The starting design was a 93-residue minibinder modelled against the molybdopterin synthase sulfur carrier subunit from Endopterygota.

Target sequence: MECQVRVLLFAKAREIAGVADDLVEIPRRIHPGELIEIIVQKYRLEDIKDNFILAVNQEFVGGSEALELKDNDEIAVIPPLSGGIYS

Starting binder sequence: NRKLEIAIDRLIKALHNLIYLAKNGLKKKKIKAIKNEAKEIKKEVKEVEKEDLSKKDKKLAKQVKTLIKIAFKLSKKFLRMVKEMKKMGLINN

A model of the two together, with the target as the first chain:
């Protein structure tokens, strides 16, 4: 009941995670909050979790509806505006 | 490559501005400005790619291109929404 998705991490999220992209096993049916929690725990993004933007296949995740993920979906983790103070 | 890092930061700001507009009211002029900035960054990346890029810089260029695609797709969607809302008389900007 899982699929392999590509997680893309930009700027501050990339710096914290130490990787620009990664392949991750995620449940195919998942609520956005659950998806956010998996990503936050895996990449230690607790400090930015309330202010990052999540996009699935170039579409912002804006509701609470369950997502239907498939293999090779792209999940973009777009960090908040921090000004790059922490390198 | 400093130009590519600056481009990433500009695109992240552009995407946050689009989210703000979605929450606070879509404005055609502001959405078009964001789309145009993404278009300018696309031109800048093409110029940077004419150089012999390191492996790290090739990855950064790919990240810029991904963010450009996201910005274009969302801007076009929001511009279509503004057009439909104007047609229905729901907004006038």

The binder met the target through helices 1 and 3. On helix 1, I12, K13, L15, H16 and I19 covered a largely nonpolar surface formed by target I53, F60 and I78 to L81, while binder E5 paired with target R14. On helix 3, Q63, T66 and L67 gathered around target F10, and binder I70, K73, L74 and K77 followed the target loop from N57 to F60.

All structures and binding outcomes described here were computed, not measured. Each step was applied to the best design so far, called the template, and compared with it. Substitutions always refer to the binder.

Step 1 combined L15V and H16I. L15 had rested on target F60 and I78, while H16 touched target I53, P80 and L81 and hydrogen-bonded to the P79 backbone. The pair was strongly disfavored by the calculation, and the binder could no longer be placed reliably. Valine has less reach than leucine and isoleucine cannot supply a side-chain hydrogen bond, so either change could have been responsible.

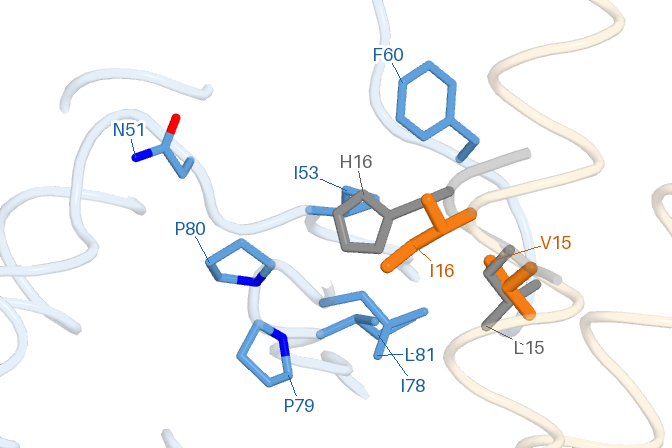
L15V and H16I beside target I53, F60 and I78 to L81, with old side chains in gray, new ones in orange and target residues in blue. Throughout, dashed lines are the polar contacts of just the one model drawn; the text follows the consensus of the predictions, so the two can differ.

Step 2, Q63S, replaced a glutamine that lay against target F10 and hydrogen-bonded to target R14 and the L9 backbone. The variant was a poorer predicted binder. Serine kept the F10 contact but made neither hydrogen bond, probably because it was too short. New contacts from binder L18 and F78 to target F60 did not compensate.

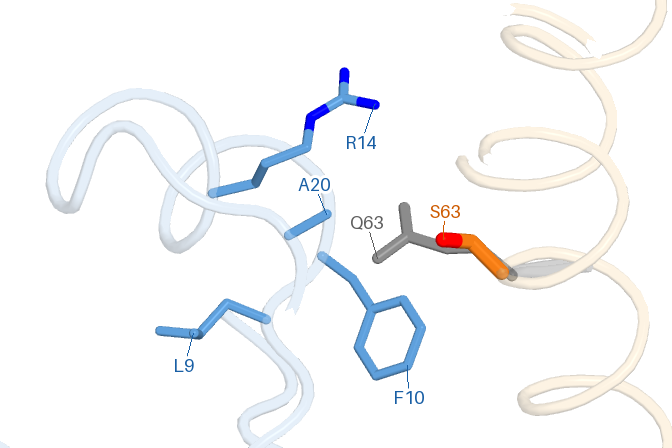
Q63S with target L9, F10, R14 and A20.

Step 3 paired I19Y, at a position touching target I53 and F60, with I70Q, at one touching target Q58. Together they were predicted to destabilize the complex. Both new residues kept those partners, but binder K73 lost its salt bridge to target E59 and binder L15 left target F60. These losses may have outweighed small gains elsewhere, though neither substitution could be singled out.

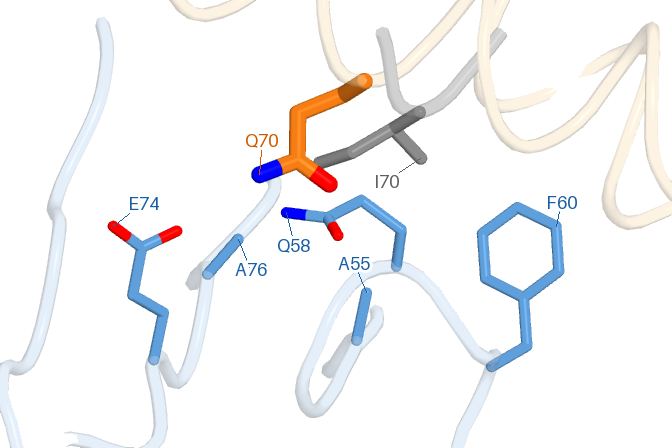
I70Q near target A55, Q58 and F60.

In step 4, I8F altered a residue that only grazed target A11 and R14. The result was a far poorer predicted binder, with no dependable bound arrangement. A rigid aromatic ring may have been too bulky for this polar edge of the site.

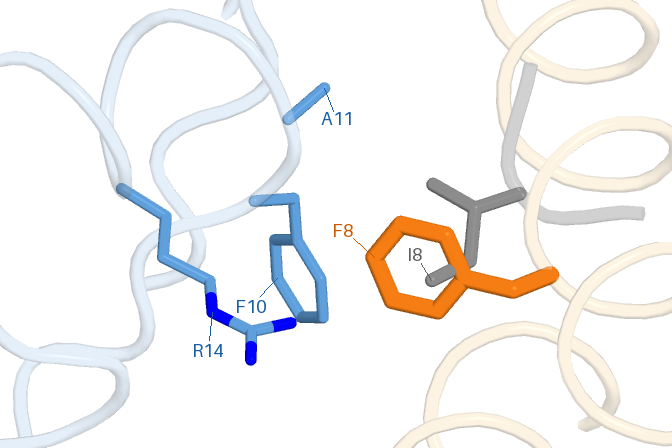
I8F beside target F10, A11 and R14.

Step 5 introduced L67Y where leucine had nestled against target F10 and I78. The calculation strongly disfavored it and gave no trustworthy placement of the binder. Tyrosine's size, or the cost of burying its hydroxyl, could account for this.

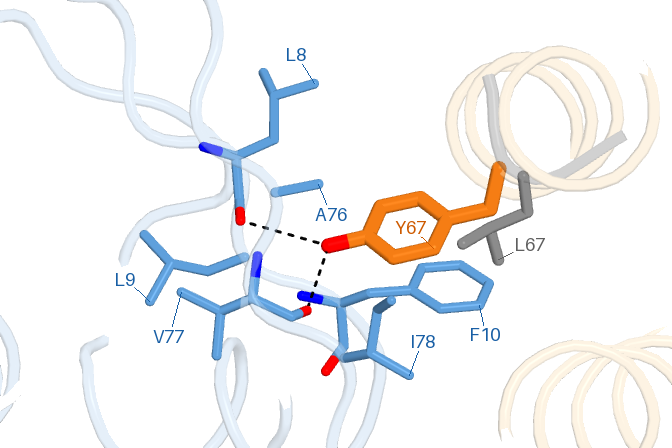
L67Y among target L8, F10, A76 and I78.

Step 6 made L67F at the same leucine, still in contact with target F10 and I78. This too was predicted to destabilize the complex severely, leaving the binding mode uncertain. Since phenylalanine has no hydroxyl, ring size or shape was the likelier problem in both variants.

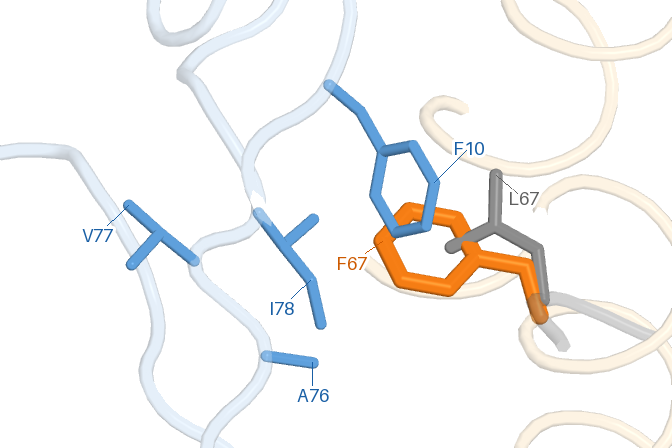
L67F with target F10, A76, V77 and I78.

Step 7, I8E, returned to the isoleucine that brushed target A11 and R14. It was favored by the calculation and became the template. Glutamate settled against target A11, hydrogen-bonded to its backbone and formed a salt bridge with R14. A carboxylate plausibly made use of polar groups that a hydrocarbon side chain could not engage.

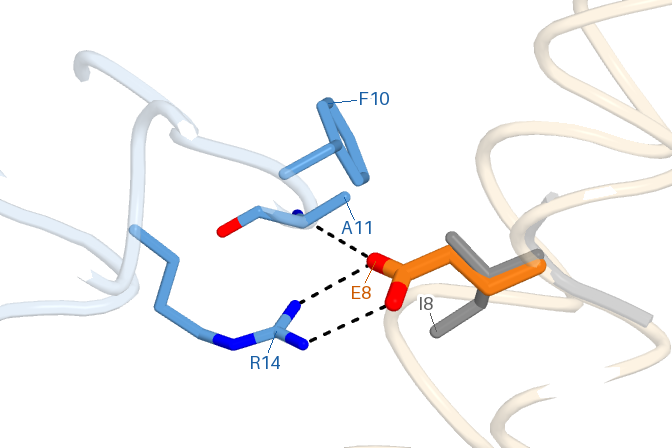
I8E beside target F10, A11 and R14.

Step 8 combined E8S, at the glutamate bonded to target A11 and R14, with I19Y, at the isoleucine lying on target I53 and F60. This gave a better predicted binder, and both substitutions were carried forward. S8 only skimmed target A11, Y19 kept its predecessor's partners, and binder K69 and K77 gained packing against target Q58 and E59, respectively. Broader coverage by the tyrosine ring may have outweighed the lost salt bridge. That would point to I70Q as the liability in step 3, but I19Y was never tested alone.

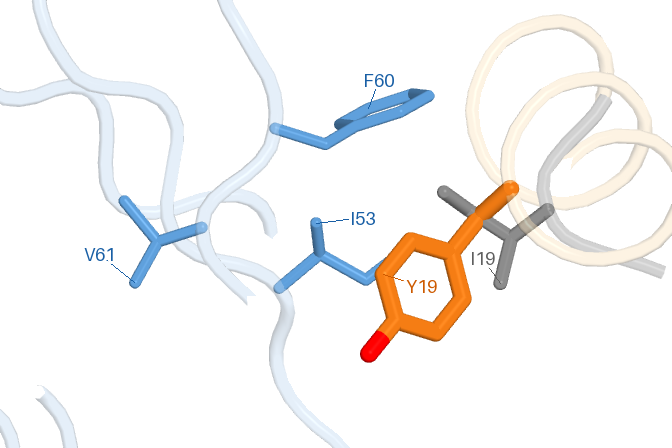
I19Y with target I53, F60 and V61.

Step 9 made H16M and Q63I. H16 had hydrogen-bonded to the target P79 backbone, and Q63 to target R14 and the L9 backbone. The calculation disfavored the pair heavily, and no reliable complex emerged. Neither replacement could reproduce those bonds, so both helices probably lost a polar anchor.

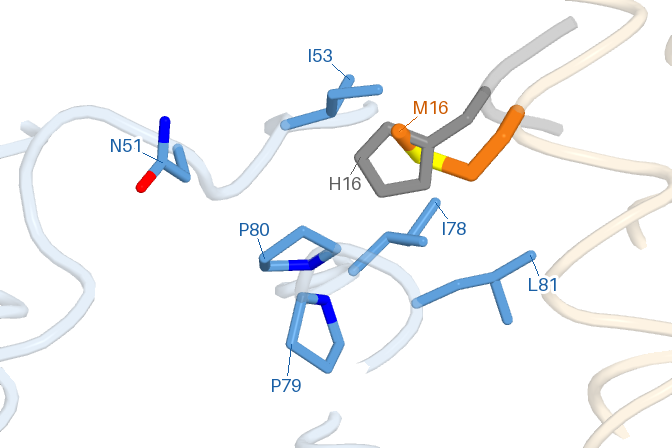
H16M near target I53, P79, P80 and L81.

In step 10, E5V accompanied Q63I. E5 had no persistent target contact in this template, whereas Q63 touched target F10 and bonded to L9 and R14. The variant was a much poorer predicted binder. V5 stayed unengaged, and I63 retained only the F10 contact. Loss of the glutamine's hydrogen bonds was the likelier cause, in line with step 2, although removing the charge at position 5 may have contributed.

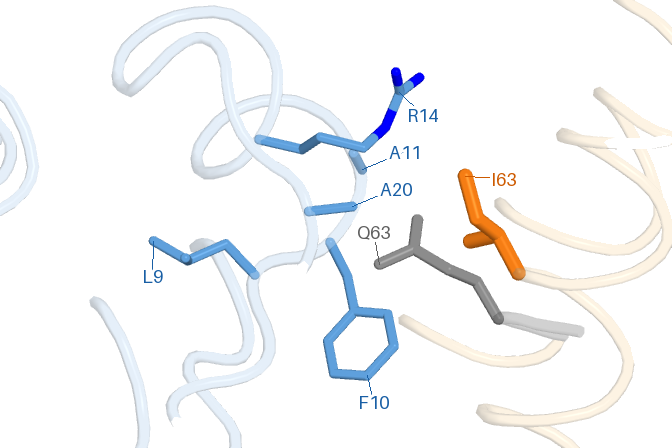
Q63I with target L9, F10, R14 and A20.

Step 11 applied L67F to the current template, in which the leucine touched only target F10. It was predicted to destabilize the complex greatly. The ring reached target L8, F10, A76 and I78, but binder T66 left target F10, binder K69 left target Q58, and binder K73 lost its bond to the target N57 backbone. The extra bulk may have gained local contacts at the expense of the seating of helix 3.

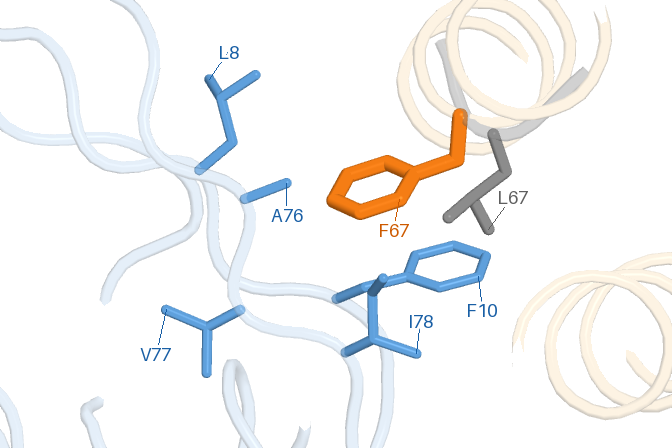
L67F among target L8, F10, A76 and I78.

Step 12 joined H16N to L74F. H16 had contacted target I53, P80, L81 and the P79 backbone, and L74 had leaned on target F60. The combination was disfavored by the calculation. N16 kept the backbone bond and the L81 contact but gave up I53 and P80. F74 spread over target A55 and Q58 to F60, while binder K69 and I70 lost target Q58. Thinner packing at position 16 or crowding at position 74 could explain the result.

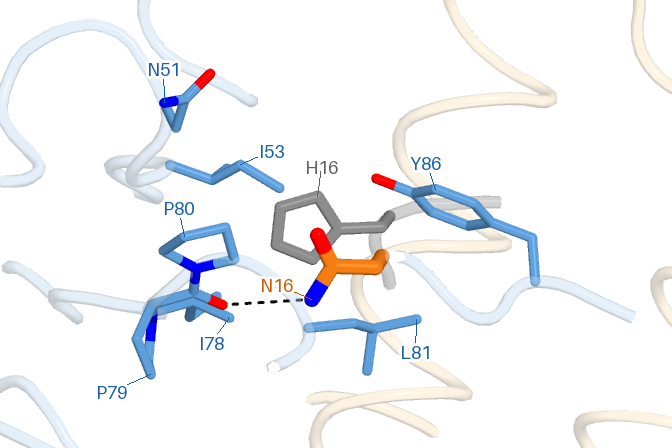
H16N near target I53, P79, P80 and L81.

Step 13 made Y19F and K69L, at residues touching target I53 and F60, and target Q58, respectively. Predicted binding was essentially unchanged, and the template was retained. Both replacements kept the same partners, suggesting that neither the tyrosine hydroxyl nor the lysine charge mattered much.

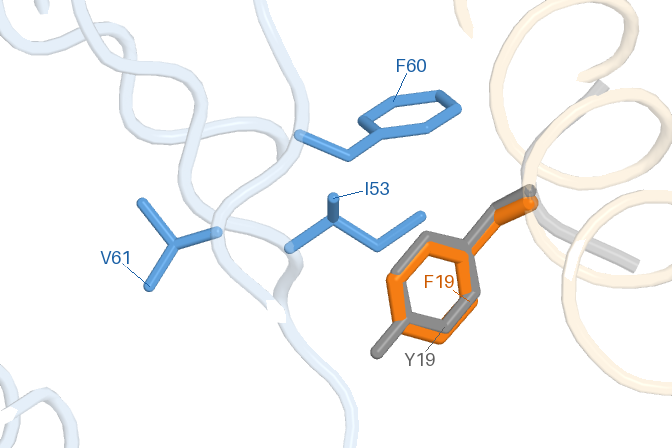
Y19F with target I53, F60 and V61.

Step 14 combined S8E, where serine lightly touched target A11, with L74Q, where leucine met target F60. The pair was predicted to stabilize the complex and entered the template. E8 recovered its bonds to target A11 and R14. Q74 lay along target E59 and F60 and hydrogen-bonded to the F60 backbone, while binder Q63 added a bond to the target A20 backbone. Polar contacts at both ends of the interface probably helped, though their shares could not be separated.

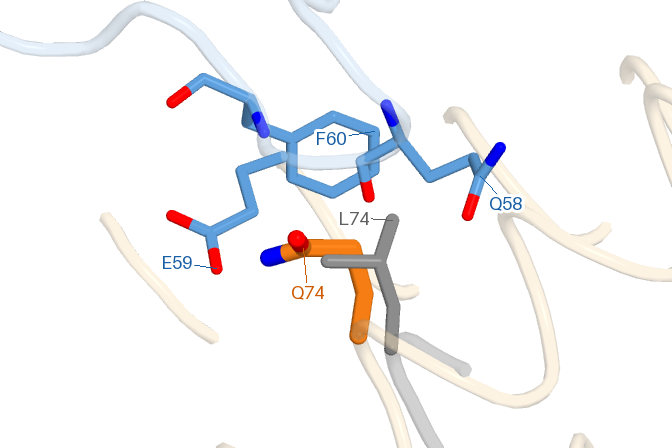
L74Q beside target Q58, E59 and F60.

Step 15 introduced E8R and L18M. E8 had engaged target A11 and R14, and L18 had rested on target F60. A poorer predicted binder resulted. M18 kept its contact, but R8 found no lasting partner, and several helix 1 contacts with target I78 to L81 shifted. Placing a positive charge near target R14 was the more plausible cause, although the methionine could not be excluded.

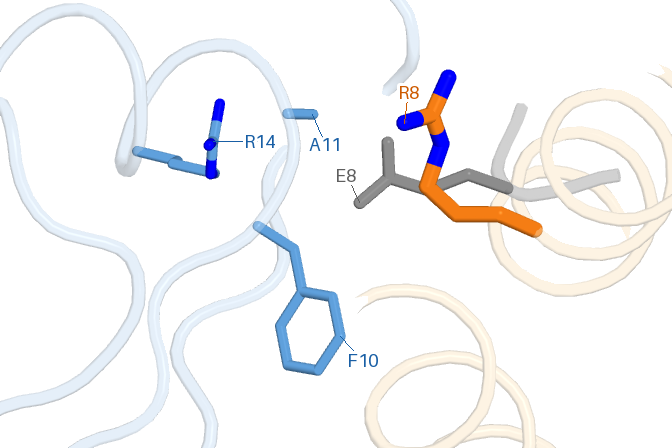
E8R beside target F10, A11 and R14.

In step 16, K69S changed a residue in marginal contact with target Q58, and I70W changed one seated on target A55 and Q58. The calculation disfavored this variant. S69 remained peripheral, while W70 additionally reached target F60, A76 and I78 and bonded to the Q58 backbone. However, binder L15, T66 and K73 lost packing against target F60, F10 and E59, respectively, suggesting that the large indole displaced neighboring contacts.

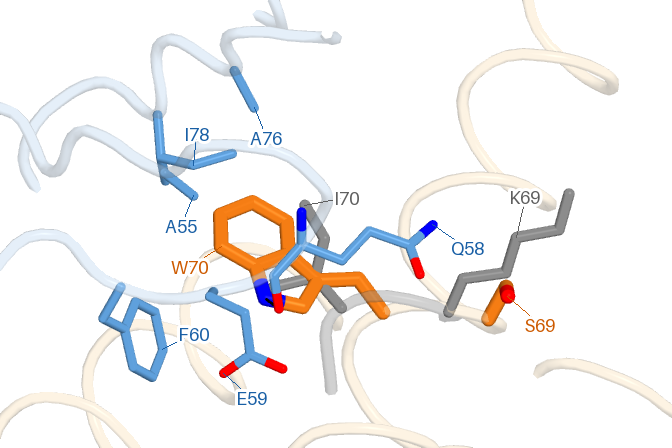
I70W and K69S with target A55, Q58, F60, A76 and I78.

Step 17, Q74M, replaced the glutamine that touched target E59 and F60 and bonded to the F60 backbone. The calculation was about neutral toward it, and the template kept Q74. Methionine preserved the packing without the hydrogen bond, so that bond was perhaps dispensable or offset by better nonpolar contact.

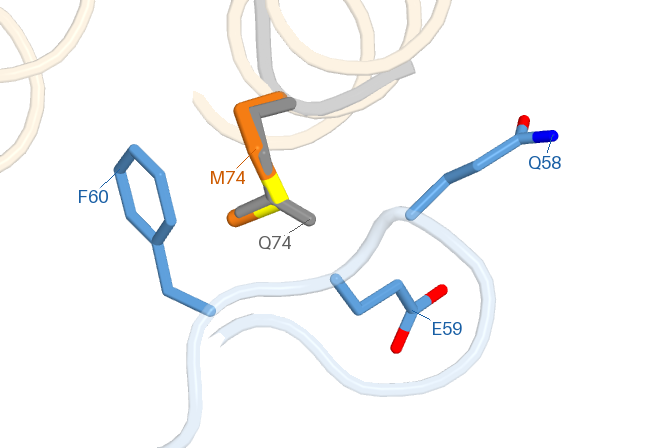
Q74M beside target Q58, E59 and F60.

Step 18 paired K23L with K73S. K23 had no consistent target partner, whereas K73 lay along target Q58 and E59, bonded to the N57 backbone and formed a salt bridge with E59. The variant was a comparable predicted binder and was not carried forward. L23 remained unengaged, while binder S73 and Q74 both hydrogen-bonded to the target Q58 backbone, possibly making up for the lysine's interactions.

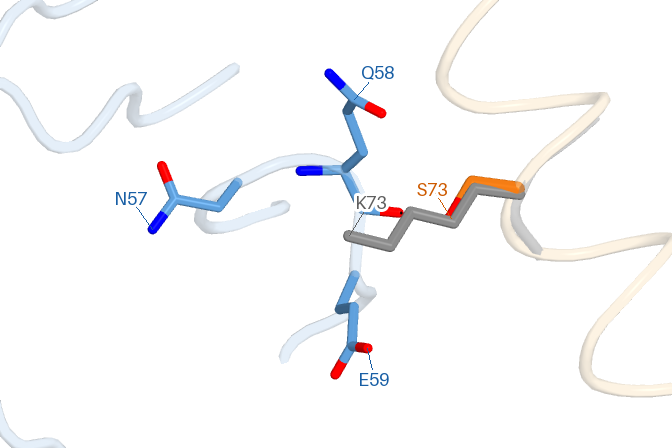
K73S with target N57, Q58 and E59.

The best design overall was the template from step 14. It differed from the start by I8E, I19Y and L74Q, and was a far better predicted binder with a confidently modelled interface.

Final binder sequence: NRKLEIAEDRLIKALHNLYYLAKNGLKKKKIKAIKNEAKEIKKEVKEVEKEDLSKKDKKLAKQVKTLIKIAFKQSKKFLRMVKEMKKMGLINN

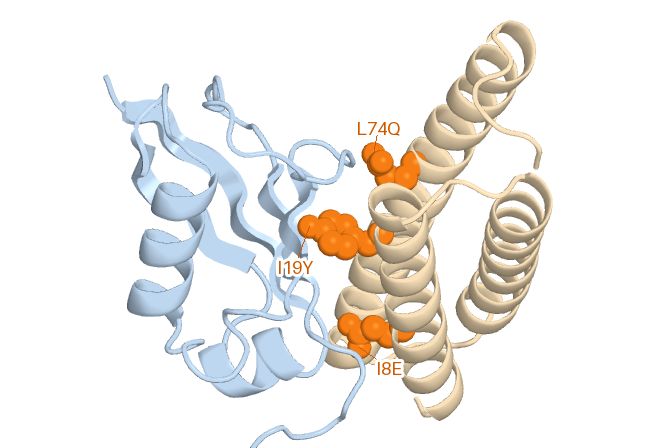
The final complex, with the target in pale blue, the binder in pale orange and side chains that differ from the start as orange spheres.

Taken together, the predictions favored a closely fitted nonpolar center held by polar anchors. In the center, binder I12 and L15 covered target I78, leucine at binder position 67 met target F10, and isoleucine at position 70 met target A55 and Q58. An aromatic residue at binder position 19, either tyrosine or phenylalanine, suited target I53 and F60. The main anchors appeared to be binder H16 at the target P79 backbone and binder Q63 at target L9 and R14. Binder position 8 suited glutamate facing target R14, with serine also tolerated, and position 74 accepted glutamine or methionine along target E59 and F60. The binder lysines at 23, 69 and 73 seemed replaceable.

The predictions argued most clearly against aromatic rings at binder positions 8 and 67 and against removing the hydrogen bonds of Q63. Paired substitutions also cautioned against replacing H16, shortening L15, and placing arginine at position 8 or glutamine or tryptophan at position 70. Larger side chains that added contacts of their own were disfavored when the surrounding interface gave way.